Client: The target is a bacterial ABM domain-containing protein: MTATVLSAEFTALPGNEEQVARMIAELAERVRAEPGNVVFAPYRRVEDPARFVVHEVYRDEAAFQAHIGADYGAAFNAALGPLIVEDGSQLTFLAPV

The starting minibinder is: SFSFSSFEELLRALRRQIRRFRRRIRRHAEEGDEEAVRRALRELARLYKRAVRAVADDPEQLDELIRAFKRYLREDPELARLFYRMFAI

A model of the two together, with the target as the first chain:
Amino acid sequence: MTATVLSAEFTALPGNEEQVARMIAELAERVRAEPGNVVFAPYRRVEDPARFVVHEVYRDEAAFQAHIGADYGAAFNAALGPLIVEDGSQLTFLAPV
Amino acid sequence: SFSFSSFEELLRALRRQIRRFRRRIRRHAEEGDEEAVRRALRELARLYKRAVRAVADDPEQLDELIRAFKRYLREDPELARLFYRMFAI
Repeated sequence: MTATVLSAEFTALPGNEEQVARMIAELAERVRAEPGNVVFAPYRRVEDPARFVVHEVYRDEAAFQAHIGADYGAAFNAALGPLIVEDGSQLTFLAPV
Repeated sequence: SFSFSSFEELLRALRRQIRRFRRRIRRHAEEGDEEAVRRALRELARLYKRAVRAVADDPEQLDELIRAFKRYLREDPELARLFYRMFAI
């Protein structure tokens, strides 16, 4: 099995920074309970705390598909959209070095 | 422009737009134009964001919109896969 590894990046609009931080912290608790989630680690940039980066690792592609199929994730992504600069979270899929 | 007189009209319009995006994305993918595919997916995300904003103060309509969007995307599993791999945390 090959792990699915990605980063998610998004920038809170002015005034939404702490709301977005609370939302992602709450989501992290739910995602870490998924059987197939290995890592879900949200961070903020030190120089610009409005800018979020989330490191995500899933056991395999099926685990990632189960993750994106979850209703709580769909609700989170819908609520996130209006609070951020980007059209949606910006995902970059990664391979190990 | 994207305007509504009722929630039912919003859902019908959303479904119609998703079908248009599906055709557009399929065409660009067949042409190998990956940037055009990404651009179309961003436009779909902006459309969805506007729809969410339009019903944000009505929790029942918001919940139904979220379910409907997921359902409409999954009418084409490849479209759903592309959208979620681009935007879903």

Consultant: All structures and outcomes here are computed predictions, not laboratory measurements.

Client: What does the first trial, F87A, do?

Consultant: Computed binding drops sharply, and the binder cannot be placed reliably. Its Phe87, in helix 4, lies against target Gly88 and makes a backbone hydrogen bond to target Ser89. Alanine could keep that bond, so the ring's bulk probably matters.

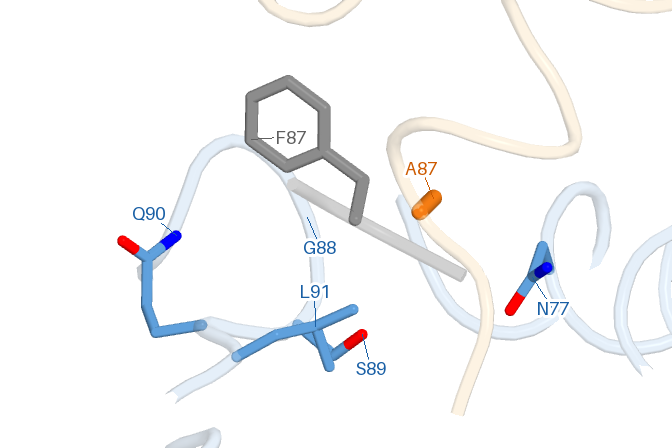
F87A near target Gly88 and Ser89, with the old side chain gray, the new one orange and target residues blue. Here and below, any dashes link polar atoms that lie close in one sampled model; the description keeps to bonds found in a majority of the models.

Client: And I66W, in helix 3?

Consultant: It scores far below the starting design, our template, with no trustworthy bound structure. Binder Ile66 rests on Ala74 and Ala78 of a target helix, where tryptophan may be too bulky.

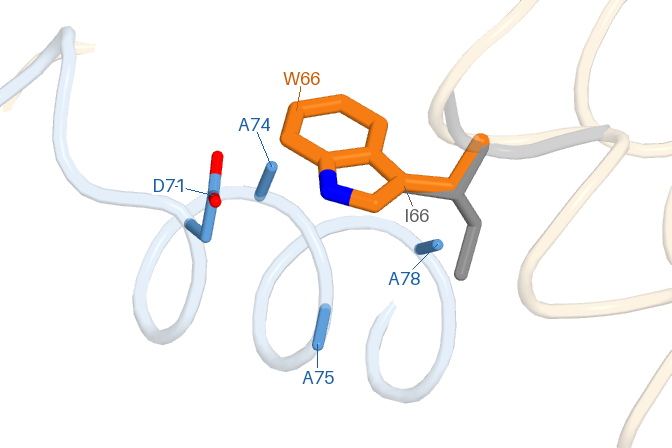
I66W overlaid on the template's pose, near target Ala74 and Ala78.

Client: What about I66V?

Consultant: This too is expected to be a much weaker binder, with uncertain placement. Valine is just one carbon shorter and may fall short of those alanines. Together, the two swaps suggest a close size requirement.

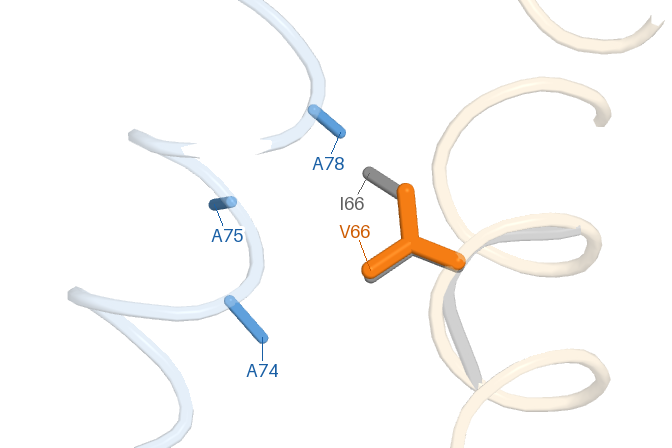
I66V overlaid on the template's pose, near target Ala74, Ala75 and Ala78.

Client: How does K49E fare?

Consultant: Computed binding goes far down, leaving no dependable pose. Binder Lys49, in helix 2, hydrogen-bonds to the backbone of target Gly81 and Glu86 and touches Pro82 and Asp87. Glutamate cannot donate those bonds and is probably repelled by this acidic loop.

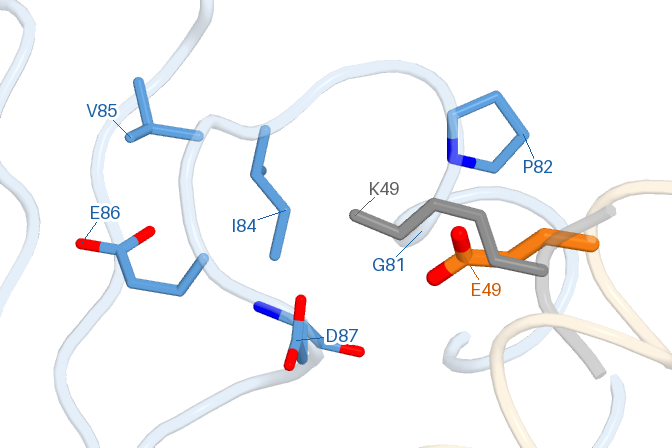
K49E near target Gly81, Pro82, Glu86 and Asp87.

Client: What happens with A88R?

Consultant: It scores far below the template, and its position is unresolved. Binder Ala88, in the terminal loop, sits against target Ile68. A long, charged arginine may not fit there.

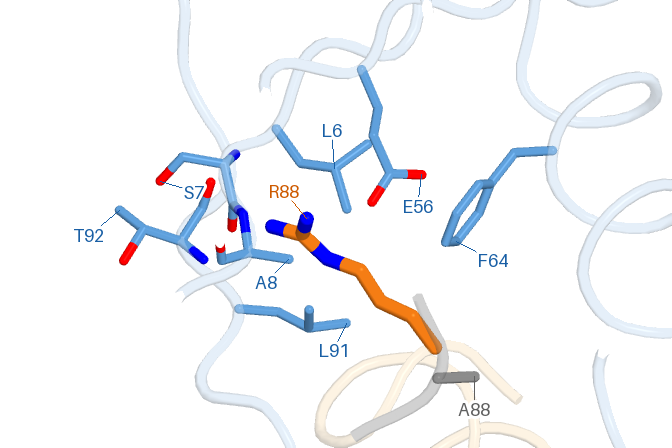
A88R overlaid on the template's pose, near target Glu56, Phe64 and Leu91.

Client: And M86F?

Consultant: A much weaker binder is predicted, without a reliable pose. Binder Met86, in helix 4, only grazes target Ser89 and Leu91, so its contacts don't explain a loss this large.

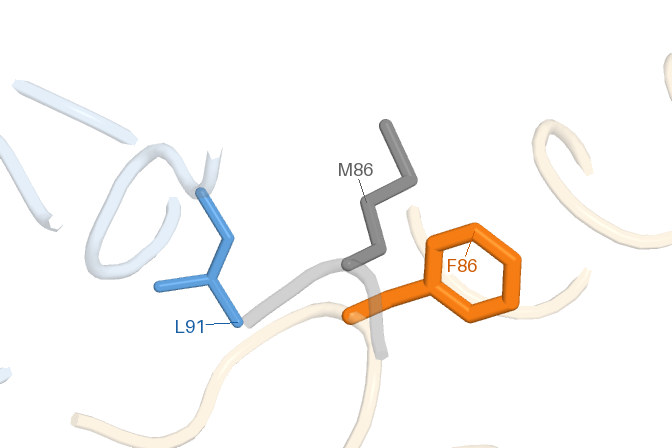
M86F beside target Leu91.

Client: What does A45N do?

Consultant: Computed binding falls steeply, and no clear arrangement emerges. Binder Ala45, in helix 2, lies against target Asp87. Asparagine is larger and less favorable in helices, and either could matter.

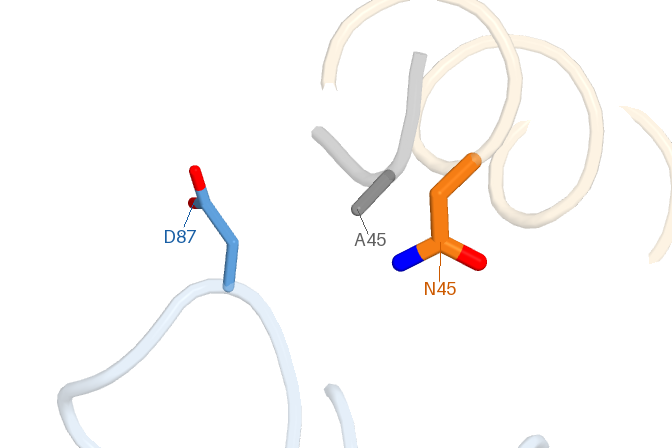
A45N beside target Asp87.

Client: And next door, R46K?

Consultant: It scores far below the template, again with uncertain docking. Binder Arg46 leans on target Asp87 and forms a salt bridge with it. Lysine keeps the charge, so arginine's reach or its flat, forked tip seems important.

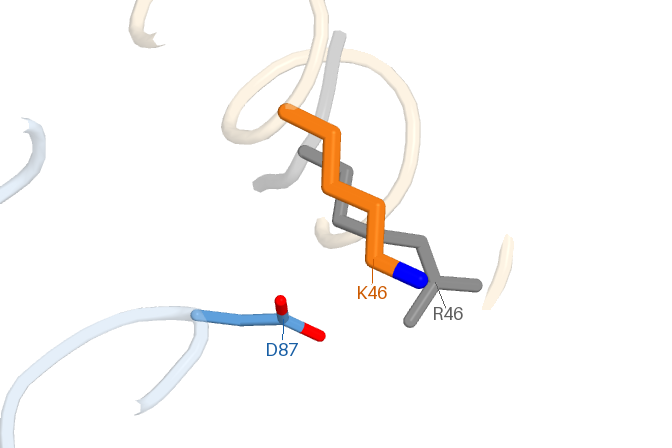
R46K beside target Asp87.

Client: How about R81Y?

Consultant: Computed binding goes up, and this becomes the template. Binder Arg81, in helix 4, has no lasting target contact, whereas tyrosine hydrogen-bonds to target Glu61 and lies against Gln65. The new contacts apparently outweigh losing binder Arg85's salt bridge to Glu61 and binder Ala88's contact with target Ile68.

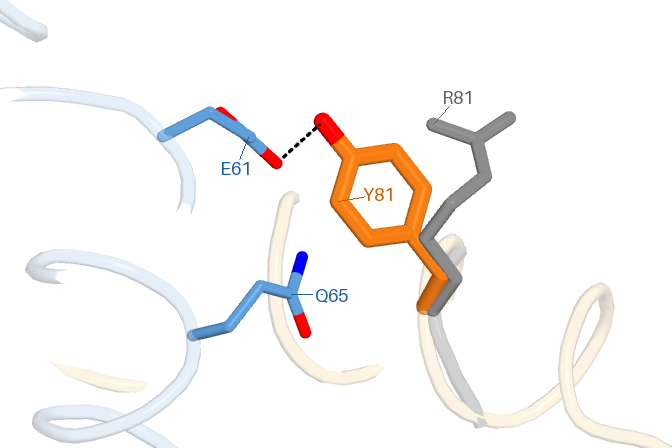
R81Y near target Glu61 and Gln65.

Client: What follows from Y81F?

Consultant: It scores level with the template, so tyrosine stays. Phenylalanine lacks the hydroxyl and only brushes target Glu61 and Gln65, but binder Arg85 regains its salt bridge. The hydrogen bond looks dispensable, perhaps because that bridge compensates.

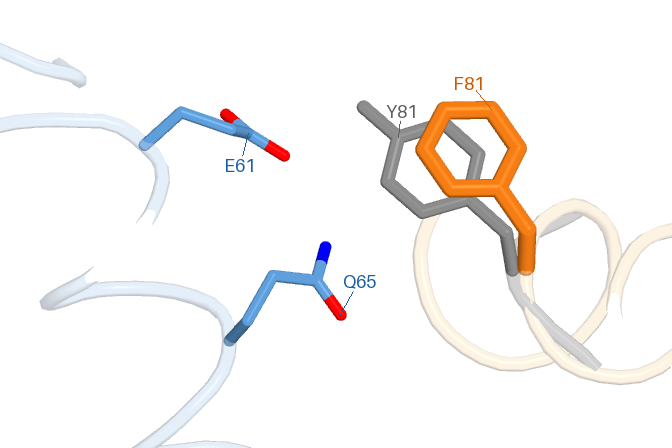
Y81F near target Glu61 and Gln65.

Client: And Y48Q, in helix 2?

Consultant: This is expected to be a stronger binder, and it is carried forward. Both side chains touch target Ala78, but contacts shift elsewhere. Binder Arg74 gains a hydrogen bond to target Gly69's backbone and a salt bridge to Asp71. Binder Lys70 replaces Ile66 against target Ala74, while binder Phe87 loses touch with target Asp87. The slimmer glutamine may let helix 3 settle differently.

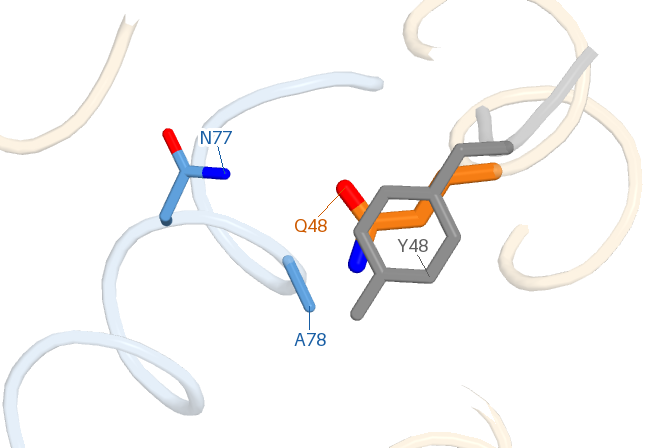
Y48Q near target Asn77 and Ala78.

Client: What about R53Q?

Consultant: Computed binding holds steady, and the template keeps arginine. Either side chain at this helix 2 position touches target Pro82, so the charge seems unnecessary. Binder Val52 loses contact with target Ala78 at no evident cost.

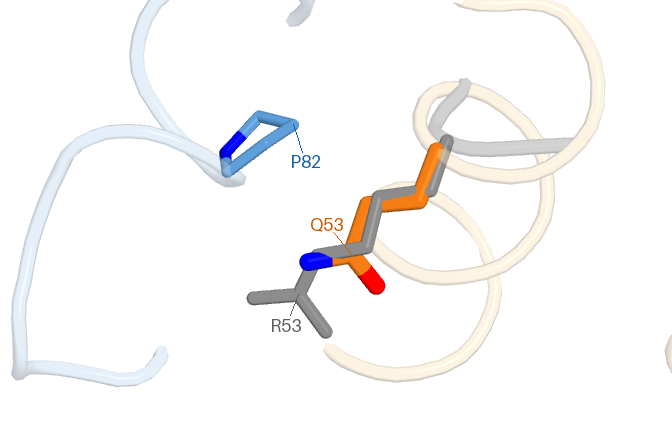
R53Q beside target Pro82.

Client: How does K70L turn out?

Consultant: It scores above the template and replaces it. Binder Lys70, in helix 3, touches target Asp71 and Ala74 and forms a salt bridge with Asp71. Leucine keeps the contacts without the bridge. A nonpolar side chain plausibly suits Ala74 better, with binder Arg74 already pairing with the aspartate.

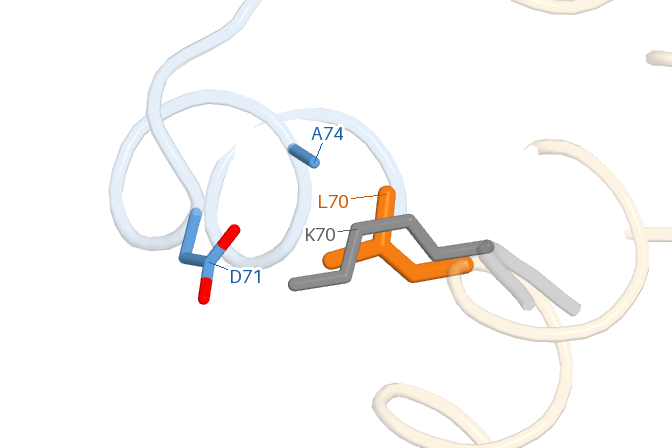
K70L near target Asp71 and Ala74.

Client: And R53M?

Consultant: Predicted binding is essentially unchanged, so the swap is not kept. Methionine rests on target Pro82, which arginine now only skims, and binder Ile89 picks up target Leu27. Extra contact brings no clear benefit here.

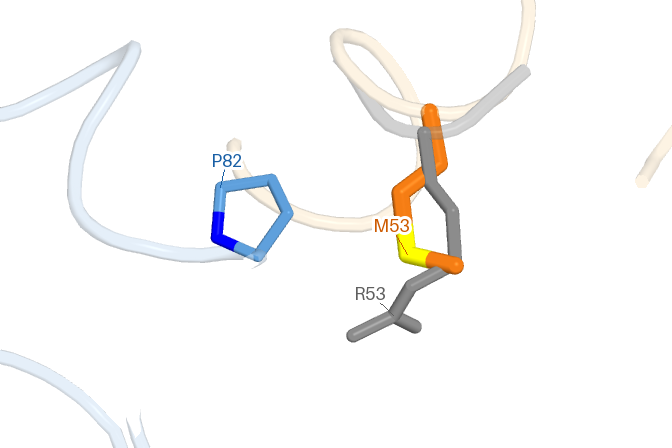
R53M beside target Pro82.

Client: What does I25V do?

Consultant: It scores about the same, and the template stands. Neither residue at this helix 1 position keeps contact with the target, which probably explains the tolerance.

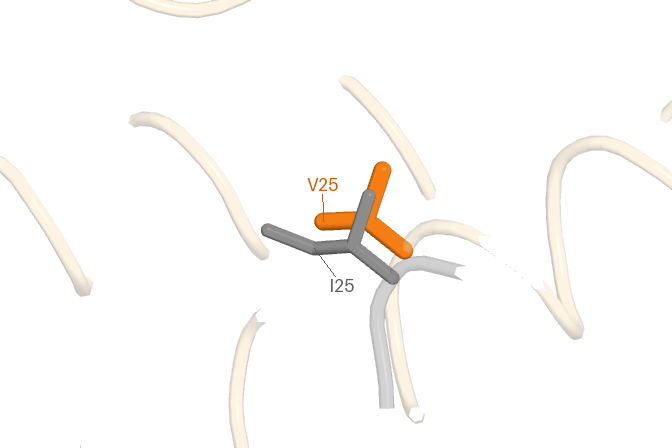
I25V, with no target residue close enough to draw.

Client: And Y84R, in helix 4?

Consultant: Computed binding goes down, so tyrosine remains. Binder Tyr84 covers target Ile68 and Ala74, while arginine keeps only Ile68, and binder Ile89 loses target Val54. A ring likely covers this nonpolar patch better than a flexible, charged chain.

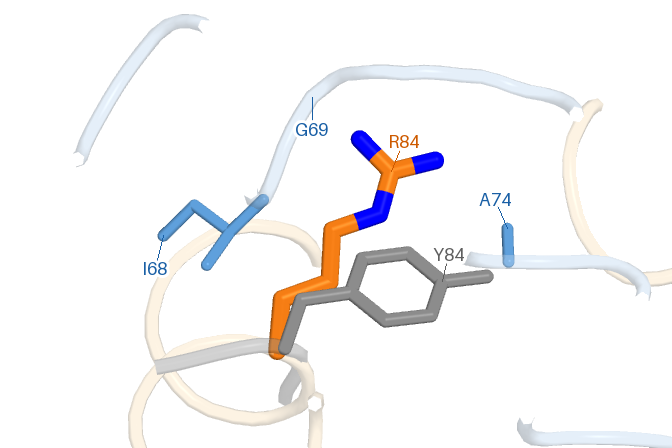
Y84R near target Ile68, Gly69 and Ala74.

Client: What about I89N?

Consultant: It is expected to be a far weaker binder, with no credible pose. Ile89, the binder's C-terminal residue, nestles among target Ala8, Phe10, Ile24, Phe40, Val54, Phe76 and Ser89, and its backbone hydrogen-bonds to His67 and Asn77. Polar asparagine is presumably costly to bury in this largely hydrophobic pocket.

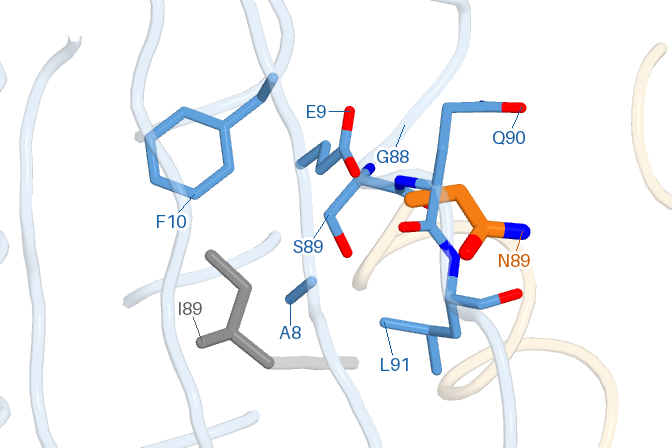
I89N overlaid on the template's pose, near target Ala8, Phe10 and Ser89.

Client: Which design is best overall?

Consultant: The one carrying R81Y, Y48Q and K70L. It scores far above the start, and its interface is confidently predicted: SFSFSSFEELLRALRRQIRRFRRRIRRHAEEGDEEAVRRALRELARLQKRAVRAVADDPEQLDELIRAFLRYLREDPELAYLFYRMFAI

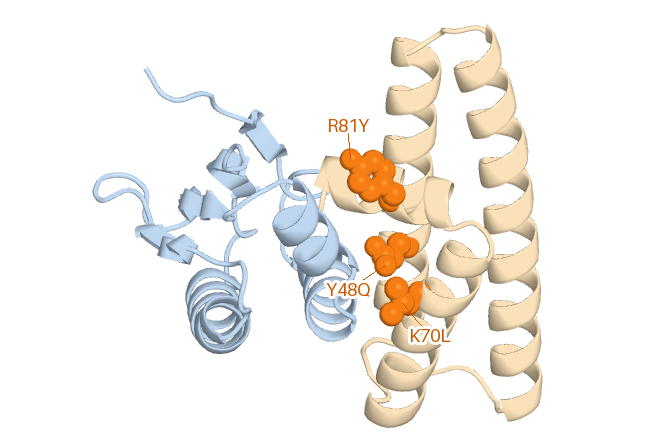
The final complex, target pale blue and binder pale orange, with side chains that differ from the start as orange spheres.

Client: So what does this target want from a binder?

Consultant: The predictions favor a hydrophobic anchor, binder Ile89, in the pocket around target Phe10, Phe40 and Phe76, supported by a ring at binder position 87 and a small residue at 88. At the target's acidic Glu86 and Asp87, they favor binder Arg46 and Lys49 beside a small Ala45.

Along the target's alanine-rich helix, they favor binder Ile66, Leu70 and Gln48, with Arg74 meeting target Asp71. Near target Glu61, Gln65 and Ile68, they favor aromatics at binder positions 81 and 84.

They argue against a polar anchor, a negative charge at 49, arginine at 84 or 88, phenylalanine at 86 and resizing 66. Even conservative swaps such as R46K can be costly, whereas binder positions 25 and 53 tolerate those tried.